Shaping a minibinder for a bacterial PIN domain protein

The target is a bacterial PIN domain-containing protein, possibly just one domain of it: MRVYLDNCCFNRPFDDQSLLSVRLETEAKLGIQEQIKSGRFSLGWSYILDFENNANPFPEKRIEIQRWKDVADLFVNETEEILQKMNELTAIGLKSLDALHVACACSLQCQYFLTVDKGLLKKTKEYPEIKIINPVNFIIEWDTKQ

The starting binder has 83 residues: QEVEFSIRLSERRRASGGITLSAVIDVRSVGSEDPRRYEFSRSYDRDDDDDDDDDDDELGDKFVSFHVSARDRAKAEYRRALQ

Structure prediction before any mutation:
Amino acid sequence: MRVYLDNCCFNRPFDDQSLLSVRLETEAKLGIQEQIKSGRFSLGWSYILDFENNANPFPEKRIEIQRWKDVADLFVNETEEILQKMNELTAIGLKSLDALHVACACSLQCQYFLTVDKGLLKKTKEYPEIKIINPVNFIIEWDTKQ
Amino acid sequence: QEVEFSIRLSERRRASGGITLSAVIDVRSVGSEDPRRYEFSRSYDRDDDDDDDDDDDELGDKFVSFHVSARDRAKAEYRRALQ
């Protein structure tokens, strides 16, 4: 099983942890990362994740997130298919950058797209080609299937 | 006879408060070992009035528009160089 995490999901542990919901999402994401390290989940990566992480002005965050690229088992750069999928996704209401991330995840044949972005989650709850889900809900869904 | 891309995108914040987007794009025919490199950049000022009817979405839409434009230009330049 391959997962794709967007940039906001990778950055969650660096956000202000004073809110319980943020702490829960942080713990869920860290648990998923442990399963990736153990080989239970595969991690996909894309040139768009490279772009967003390289734009982060905080070097410690960039370095920490870059280590996850080294763990990823599959990488995608630009293709016509990705741009076509991005156009389809913008037509259903996704912002262009979100659409590009989801298009990359689809090209990687990821089964799950993990995000903490509530707007993206709402717009995609019925999208059939990939499950776009909050990391807390992902763990609940995975534990239920065990 | 398809082409392959290797695209690296970057952003730089300017002292004026604007941004510069940059793309380094390697293009090659499938099976060739000799890529050609193309570089593009575009600067965006902070205080544009949005007279062109763009949505109020900011960096994301500008980034994707720049990305697609740079990619298309690199492809066109590559094809011209092969003739």

The site on the target combines helical residues (Y47, I48, F51, A55, E80, L83, M86, S96, L97 and L100) with loop residues (N77, E78, T79 and K95). The binder meets it mainly with its first strand, through I7, L9 and E11, and its first helix, through D57, D61, F63, V64, H67 and R71.

All structures and outcomes here are computed, so a verdict on binding describes a modelled interface that no experiment has checked. Each step makes one substitution in the template, meaning the best design so far, and is compared with it. The starting binder is the first template.

Assume F5A is introduced in the binder's first strand. Is binding predicted to drop? Prediction: yes, it drops. F5 only grazes target N77 and E78, and alanine keeps no steady contact. In the binder's helix, V68 gains a contact with target L83 while R71 loses one. Alanine may be too small to support this edge of the interface. The template stays.

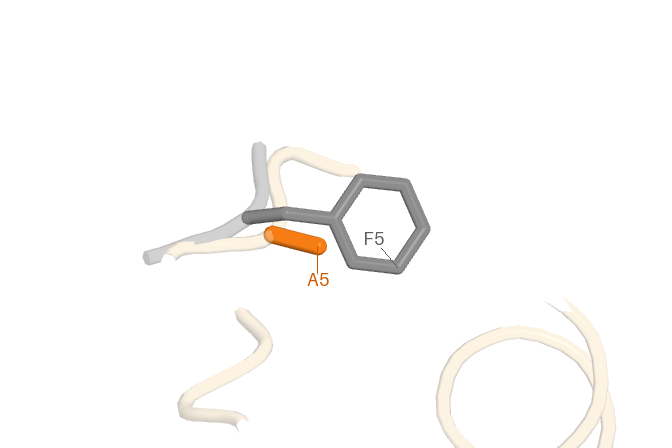
F5A, with the old binder laid onto the new pose and no target residue near enough to draw; close-ups show old side chains in gray, new ones in orange and target residues in blue. Throughout, dashed lines are the polar contacts of just the one model drawn; only those that persist from model to model count as bonds in the text.

Judge the H67V variant, altered in the binder's helix: does binding drop? Prediction: yes, sharply. H67 hydrogen-bonds to target Y47 and packs against both Y47 and E78. With valine, no reliable pose emerges. A short side chain that branches at its beta carbon may fail to reach Y47, and it is also a poor helix former. H67 is kept.

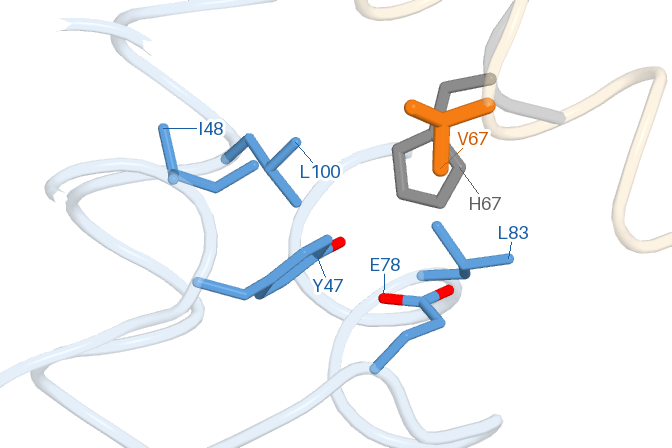
H67V beside target Y47, I48, E78, L83 and L100.

Rate R71Q, a turn farther along that helix: helps, hurts, or neutral? Prediction: it hurts. R71 forms salt bridges with target E78 and E80 and rests against L83, whereas uncharged glutamine only brushes E80 and L83. The pose shifts: binder L9 leaves target Y47 and F51 for E78, binder E11 meets target N54, and binder I7 loses its backbone hydrogen bond to target N77. The positive charge probably anchors the binder on this acidic patch, and R71 stays.

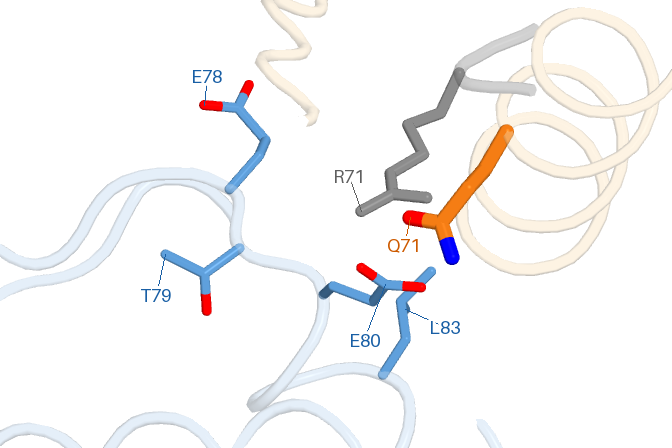
R71Q near target E78, T79, E80 and L83.

Suppose the binder's first strand carries F5R. Is binding predicted to fall? Prediction: yes, steeply. The light touch of F5 on target N77 and E78 gives way to a complex that cannot be modelled with confidence. Arginine might seem a good partner for E78, but a nearby opposite charge is evidently not enough. The position may prefer a nonpolar side chain, and the template is unchanged.

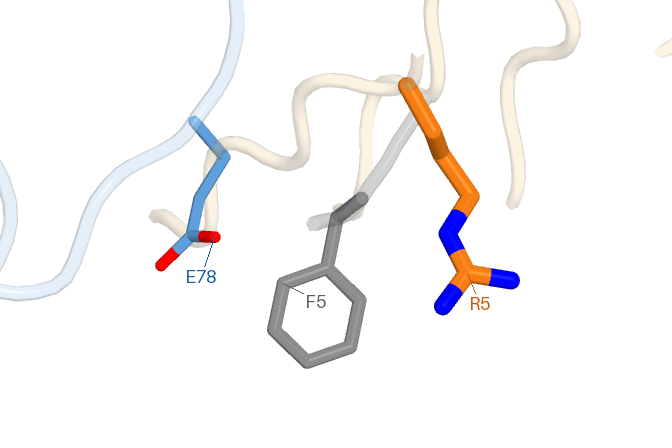
F5R laid onto the earlier design's pose, near target E78.

Judge R13V, farther along the same strand: does binding drop? Prediction: yes, by a wide margin. R13 has no steady contact with the target, yet the valine variant finds no dependable pose. The contacts do not explain this, though arginine could matter to the binder's own structure. R13 remains.

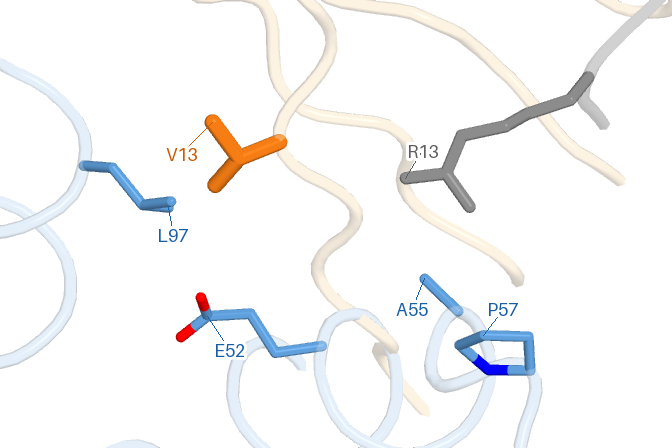
R13V laid onto the earlier design's pose, with target E52, A55, P57 and L97.

Rate E11F, also in the first strand: helpful, harmful, or neutral? Prediction: very harmful. Binder E11 lies against target F51 and A55, and phenylalanine touches the same residues, so the contacts alone give no reason. Perhaps the spot suits a flexible side chain that offers its carbons to the target while its charged tip stays in water. E11 is retained.

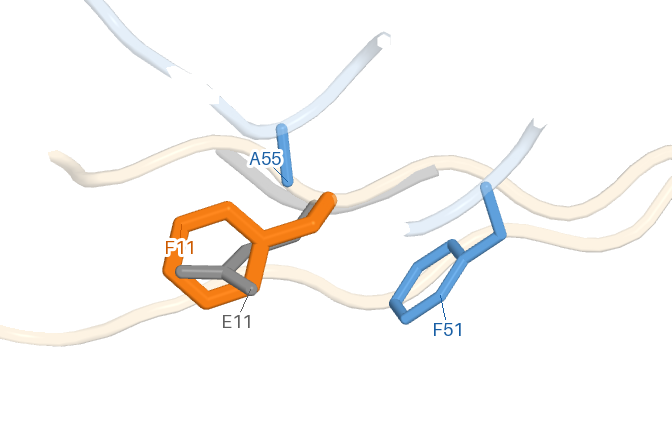
E11F against target F51 and A55.

Assume I7L enters the binder's first strand. Is binding expected to drop? Prediction: yes, it weakens. I7 packs against target E78, and its backbone hydrogen-bonds to N77. Leucine gives up both and leans on target Y47 instead. Isoleucine branches at the beta carbon, which favors strand geometry, so moving the branch outward may loosen the backbone pairing. The substitution is discarded.

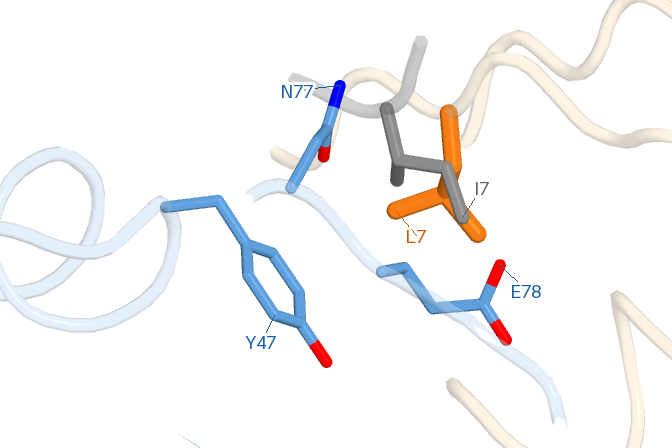
I7L among target Y47, N77 and E78.

Judge I7K at the same binder position: does binding drop? Prediction: yes, heavily. Where isoleucine holds target N77 and E78, lysine yields no trustworthy pose. Although it could in principle pair with E78, a long, charged side chain is probably a poor replacement for compact nonpolar packing. The template stands.

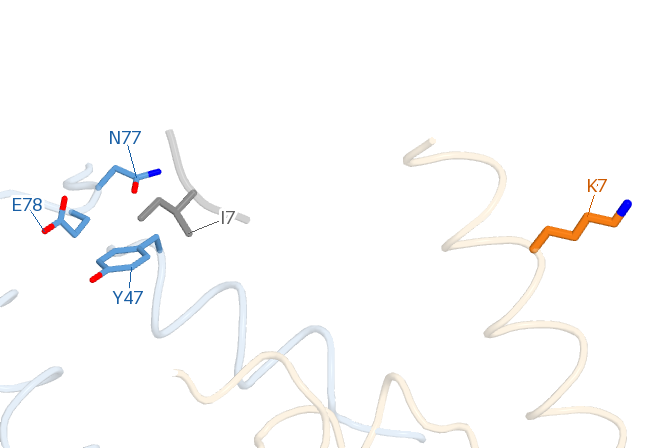
I7K laid onto the earlier design's pose, with target Y47, N77 and E78.

Rate S6D, next door in the strand: helps, hurts, or neutral? Prediction: about neutral. Binder S6 makes only glancing contact with target N77, and aspartate forms a hydrogen bond to it. The new bond brings no clear gain, possibly because an exposed polar group bonds just as well to water. S6 stays.

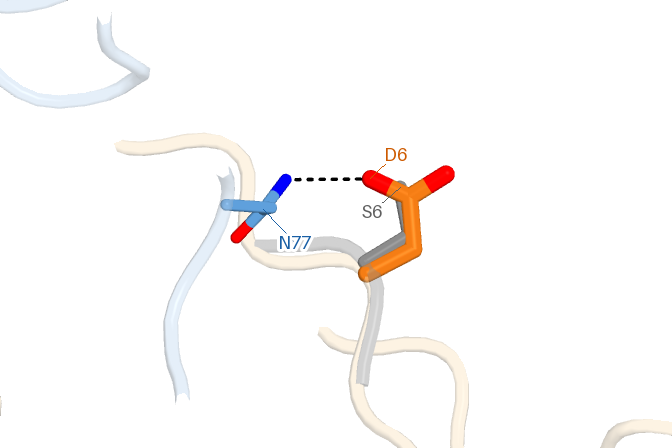
S6D beside target N77.

Suppose the binder's strand takes I7Q. Is binding predicted to drop? Prediction: yes, a great deal. With glutamine, no convincing pose replaces the one in which I7 meets target N77 and E78. Since glutamine is neutral, charge alone is unlikely to explain the lysine result. Both side chains are polar and lack a beta branch. This variant is set aside.

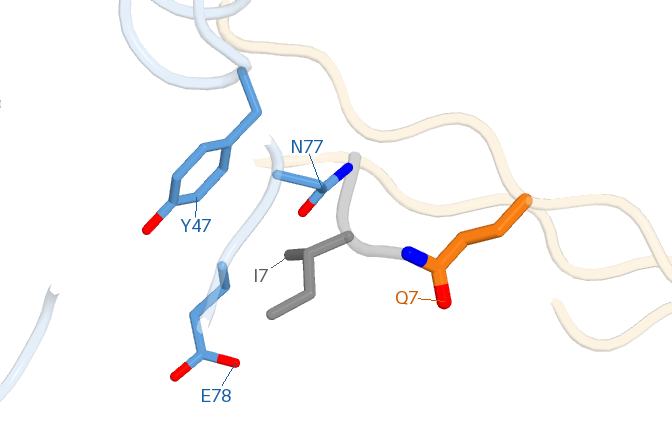
I7Q laid onto the earlier design's pose, near target Y47, N77 and E78.

Judge the binder's E11G variant: does binding drop? Prediction: yes, severely. Glutamate covers target F51 and A55, while glycine scarcely reaches F51 and loses A55. Having no side chain, it removes packing and may make the strand too flexible. Neither an aromatic ring nor a bare backbone stands in for E11, which is kept.

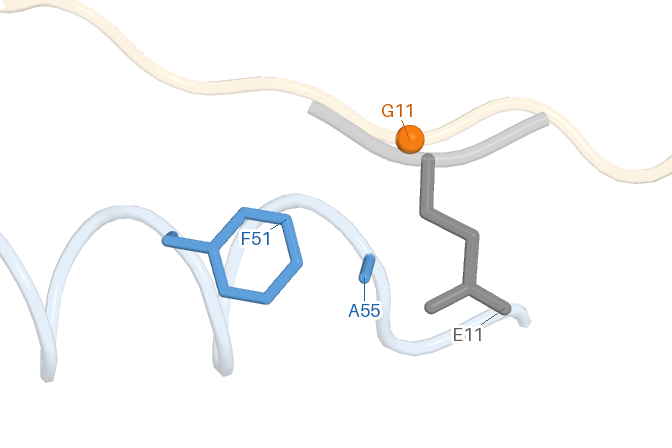
E11G near target F51 and A55.

Rate I7V in the binder's strand: helps, hurts, or neutral? Prediction: it helps. Valine preserves the backbone hydrogen bond to target N77 and the packing against E78, and adds contact with Y47. It shares isoleucine's beta branch but is a carbon smaller, which may let the strand settle closer. Leucine also reaches Y47, but at the cost of the other contacts. The I7V design becomes the template.

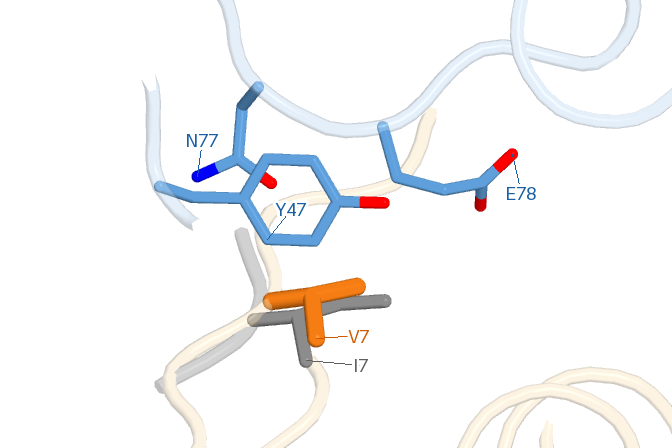
I7V among target Y47, N77 and E78.

Assume F5V is added to this template's first strand. Is binding predicted to drop? Prediction: no, it stays about level. F5 now packs against target E78, which valine only skims, so the ring seems dispensable. Alanine and arginine fare worse, although on the earlier template, suggesting that some nonpolar bulk is useful here. With no clear gain, F5 stays.

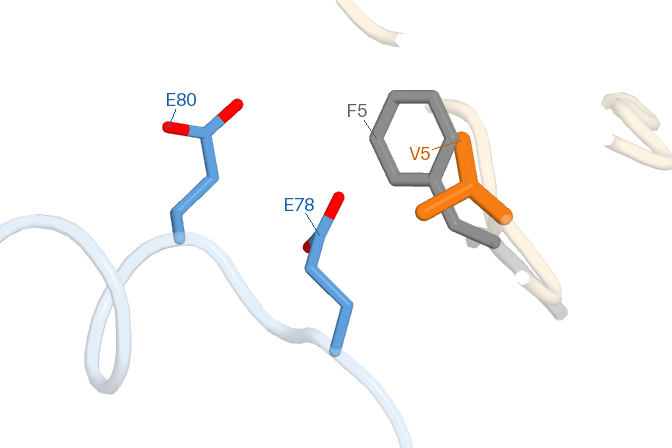
F5V near target E78 and E80.

Judge V64W in the binder's helix: does binding drop? Prediction: yes, sharply. V64 nestles against target M86, S96 and L97. Tryptophan keeps M86 and S96 and trades L97 for L83 and L100. Binder F63 also gains target L100, and binder H67 moves its hydrogen bond from target Y47 to E78. Binder D61 loses its hydrogen bond to target S96, and binder K75 its salt bridge to target E80. The large ring probably wedges the helix out of position, so V64 is retained.

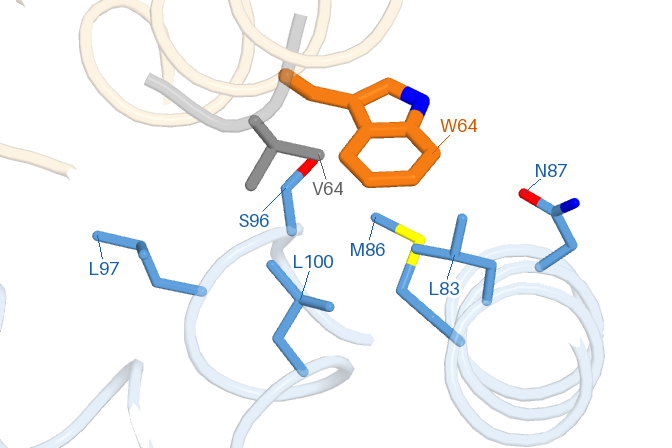
V64W surrounded by target L83, M86, N87, S96, L97 and L100.

Rate L21D in the binder's second strand: helps, hurts, or neutral? Prediction: it hurts badly. L21 sits at the fringe of target F51, and the aspartate variant has no credible pose. So light a contact hardly accounts for the loss. Aspartate is a poor strand former, and its charge may disturb nonpolar packing within the binder or beside F51. L21 remains.

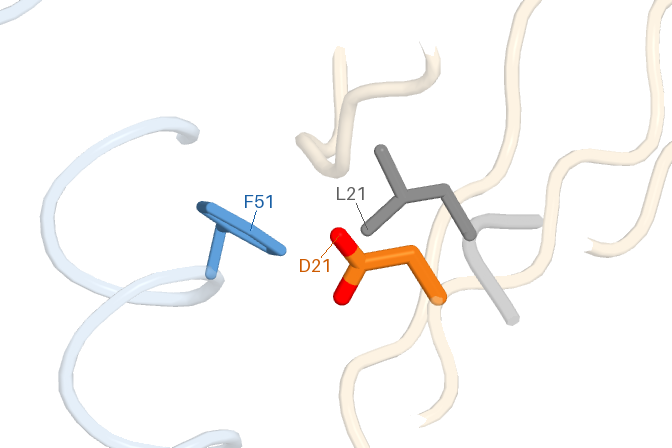
L21D laid onto the earlier design's pose, beside target F51.

Suppose H67L is placed in the binder's helix. Is binding expected to fall? Prediction: no, it holds roughly steady. Leucine still packs against target Y47, but lacks histidine's hydrogen bond to it and the contact with E78. That bond therefore appears optional. Compared with valine, tried on the earlier template, leucine reaches farther and suits a helix better, which may explain the difference. The template keeps H67.

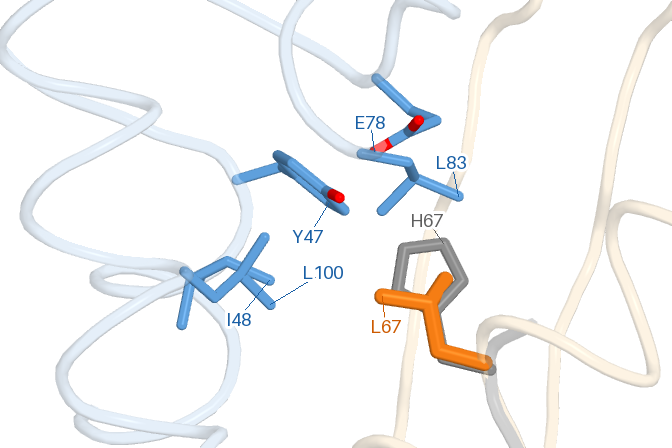
H67L with target Y47, I48, E78, L83 and L100.

Judge F63L in the same helix: does binding drop? Prediction: no, it climbs. Binder F63 touches target I48, F51 and L97, while leucine keeps only F51. The contacts do not explain the gain, but a smaller, helix-friendly side chain may sit on this nonpolar patch with less strain. F63L joins I7V in the template.

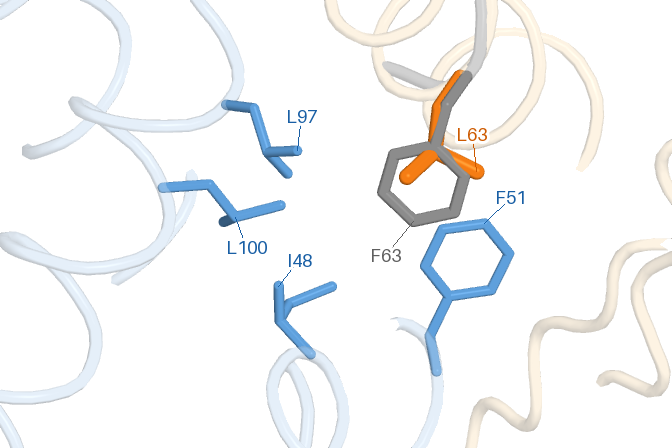
F63L near target I48, F51, L97 and L100.

Rate S6N in the binder's first strand: helps, hurts, or neutral? Prediction: roughly neutral. Asparagine, like serine, only brushes target N77. Together with the aspartate result, this suggests a peripheral position that accepts various small polar side chains. The template is unchanged.

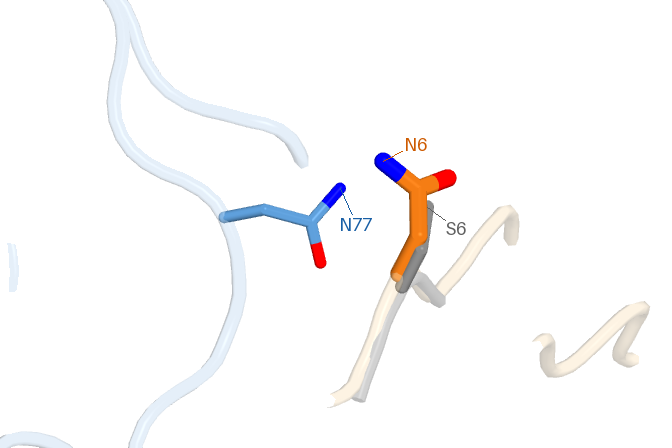
S6N beside target N77.

The best design overall carries I7V and F63L, and is predicted to bind far better than the start, with a confidently modelled interface: QEVEFSVRLSERRRASGGITLSAVIDVRSVGSEDPRRYEFSRSYDRDDDDDDDDDDDELGDKLVSFHVSARDRAKAEYRRALQ

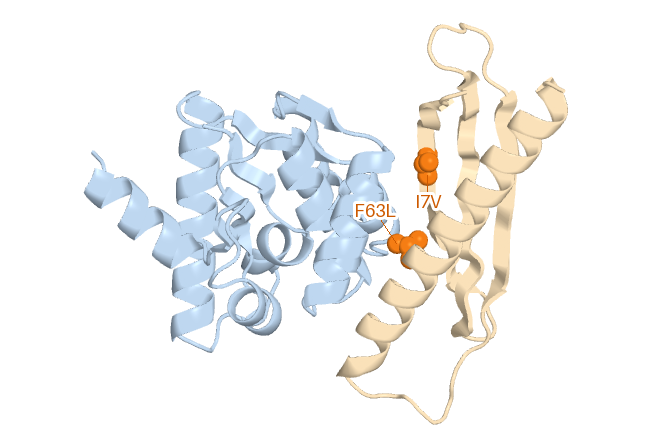
The whole final complex, with the target in pale blue, the binder in pale orange and the side chains that differ from the start as orange spheres.

What does this target want from a binder? Along the first strand, the predictions favor a small, beta-branched nonpolar residue at position 7, with valine touching target Y47 and E78 while its backbone bonds to N77. Binder L9, never varied, covers target Y47 and F51. Position 11 does best with glutamate against target F51 and A55, and position 5 accepts phenylalanine or valine near target E78.

Along the helix, the predictions favor moderate size: leucine at 63 against target F51, valine at 64 against target M86 and S96, and histidine or leucine at 67 against target Y47. Charged residues flank this packing. Binder R71 pairs with target E78 and E80, and its replacement by glutamine weakens predicted binding. Binder K75 pairs with target E80, D57 with target K95 and D61 with target S96, though these positions are not tested directly.

The predictions argue against leucine or long polar side chains at binder position 7, alanine or arginine at 5, phenylalanine or glycine at 11, tryptophan at 64 and valine at 67. They also favor keeping binder R13, despite its lack of steady contact, and L21 beside target F51. Throughout, they reward side chains that fit and preserve the pose more than those that merely add contacts.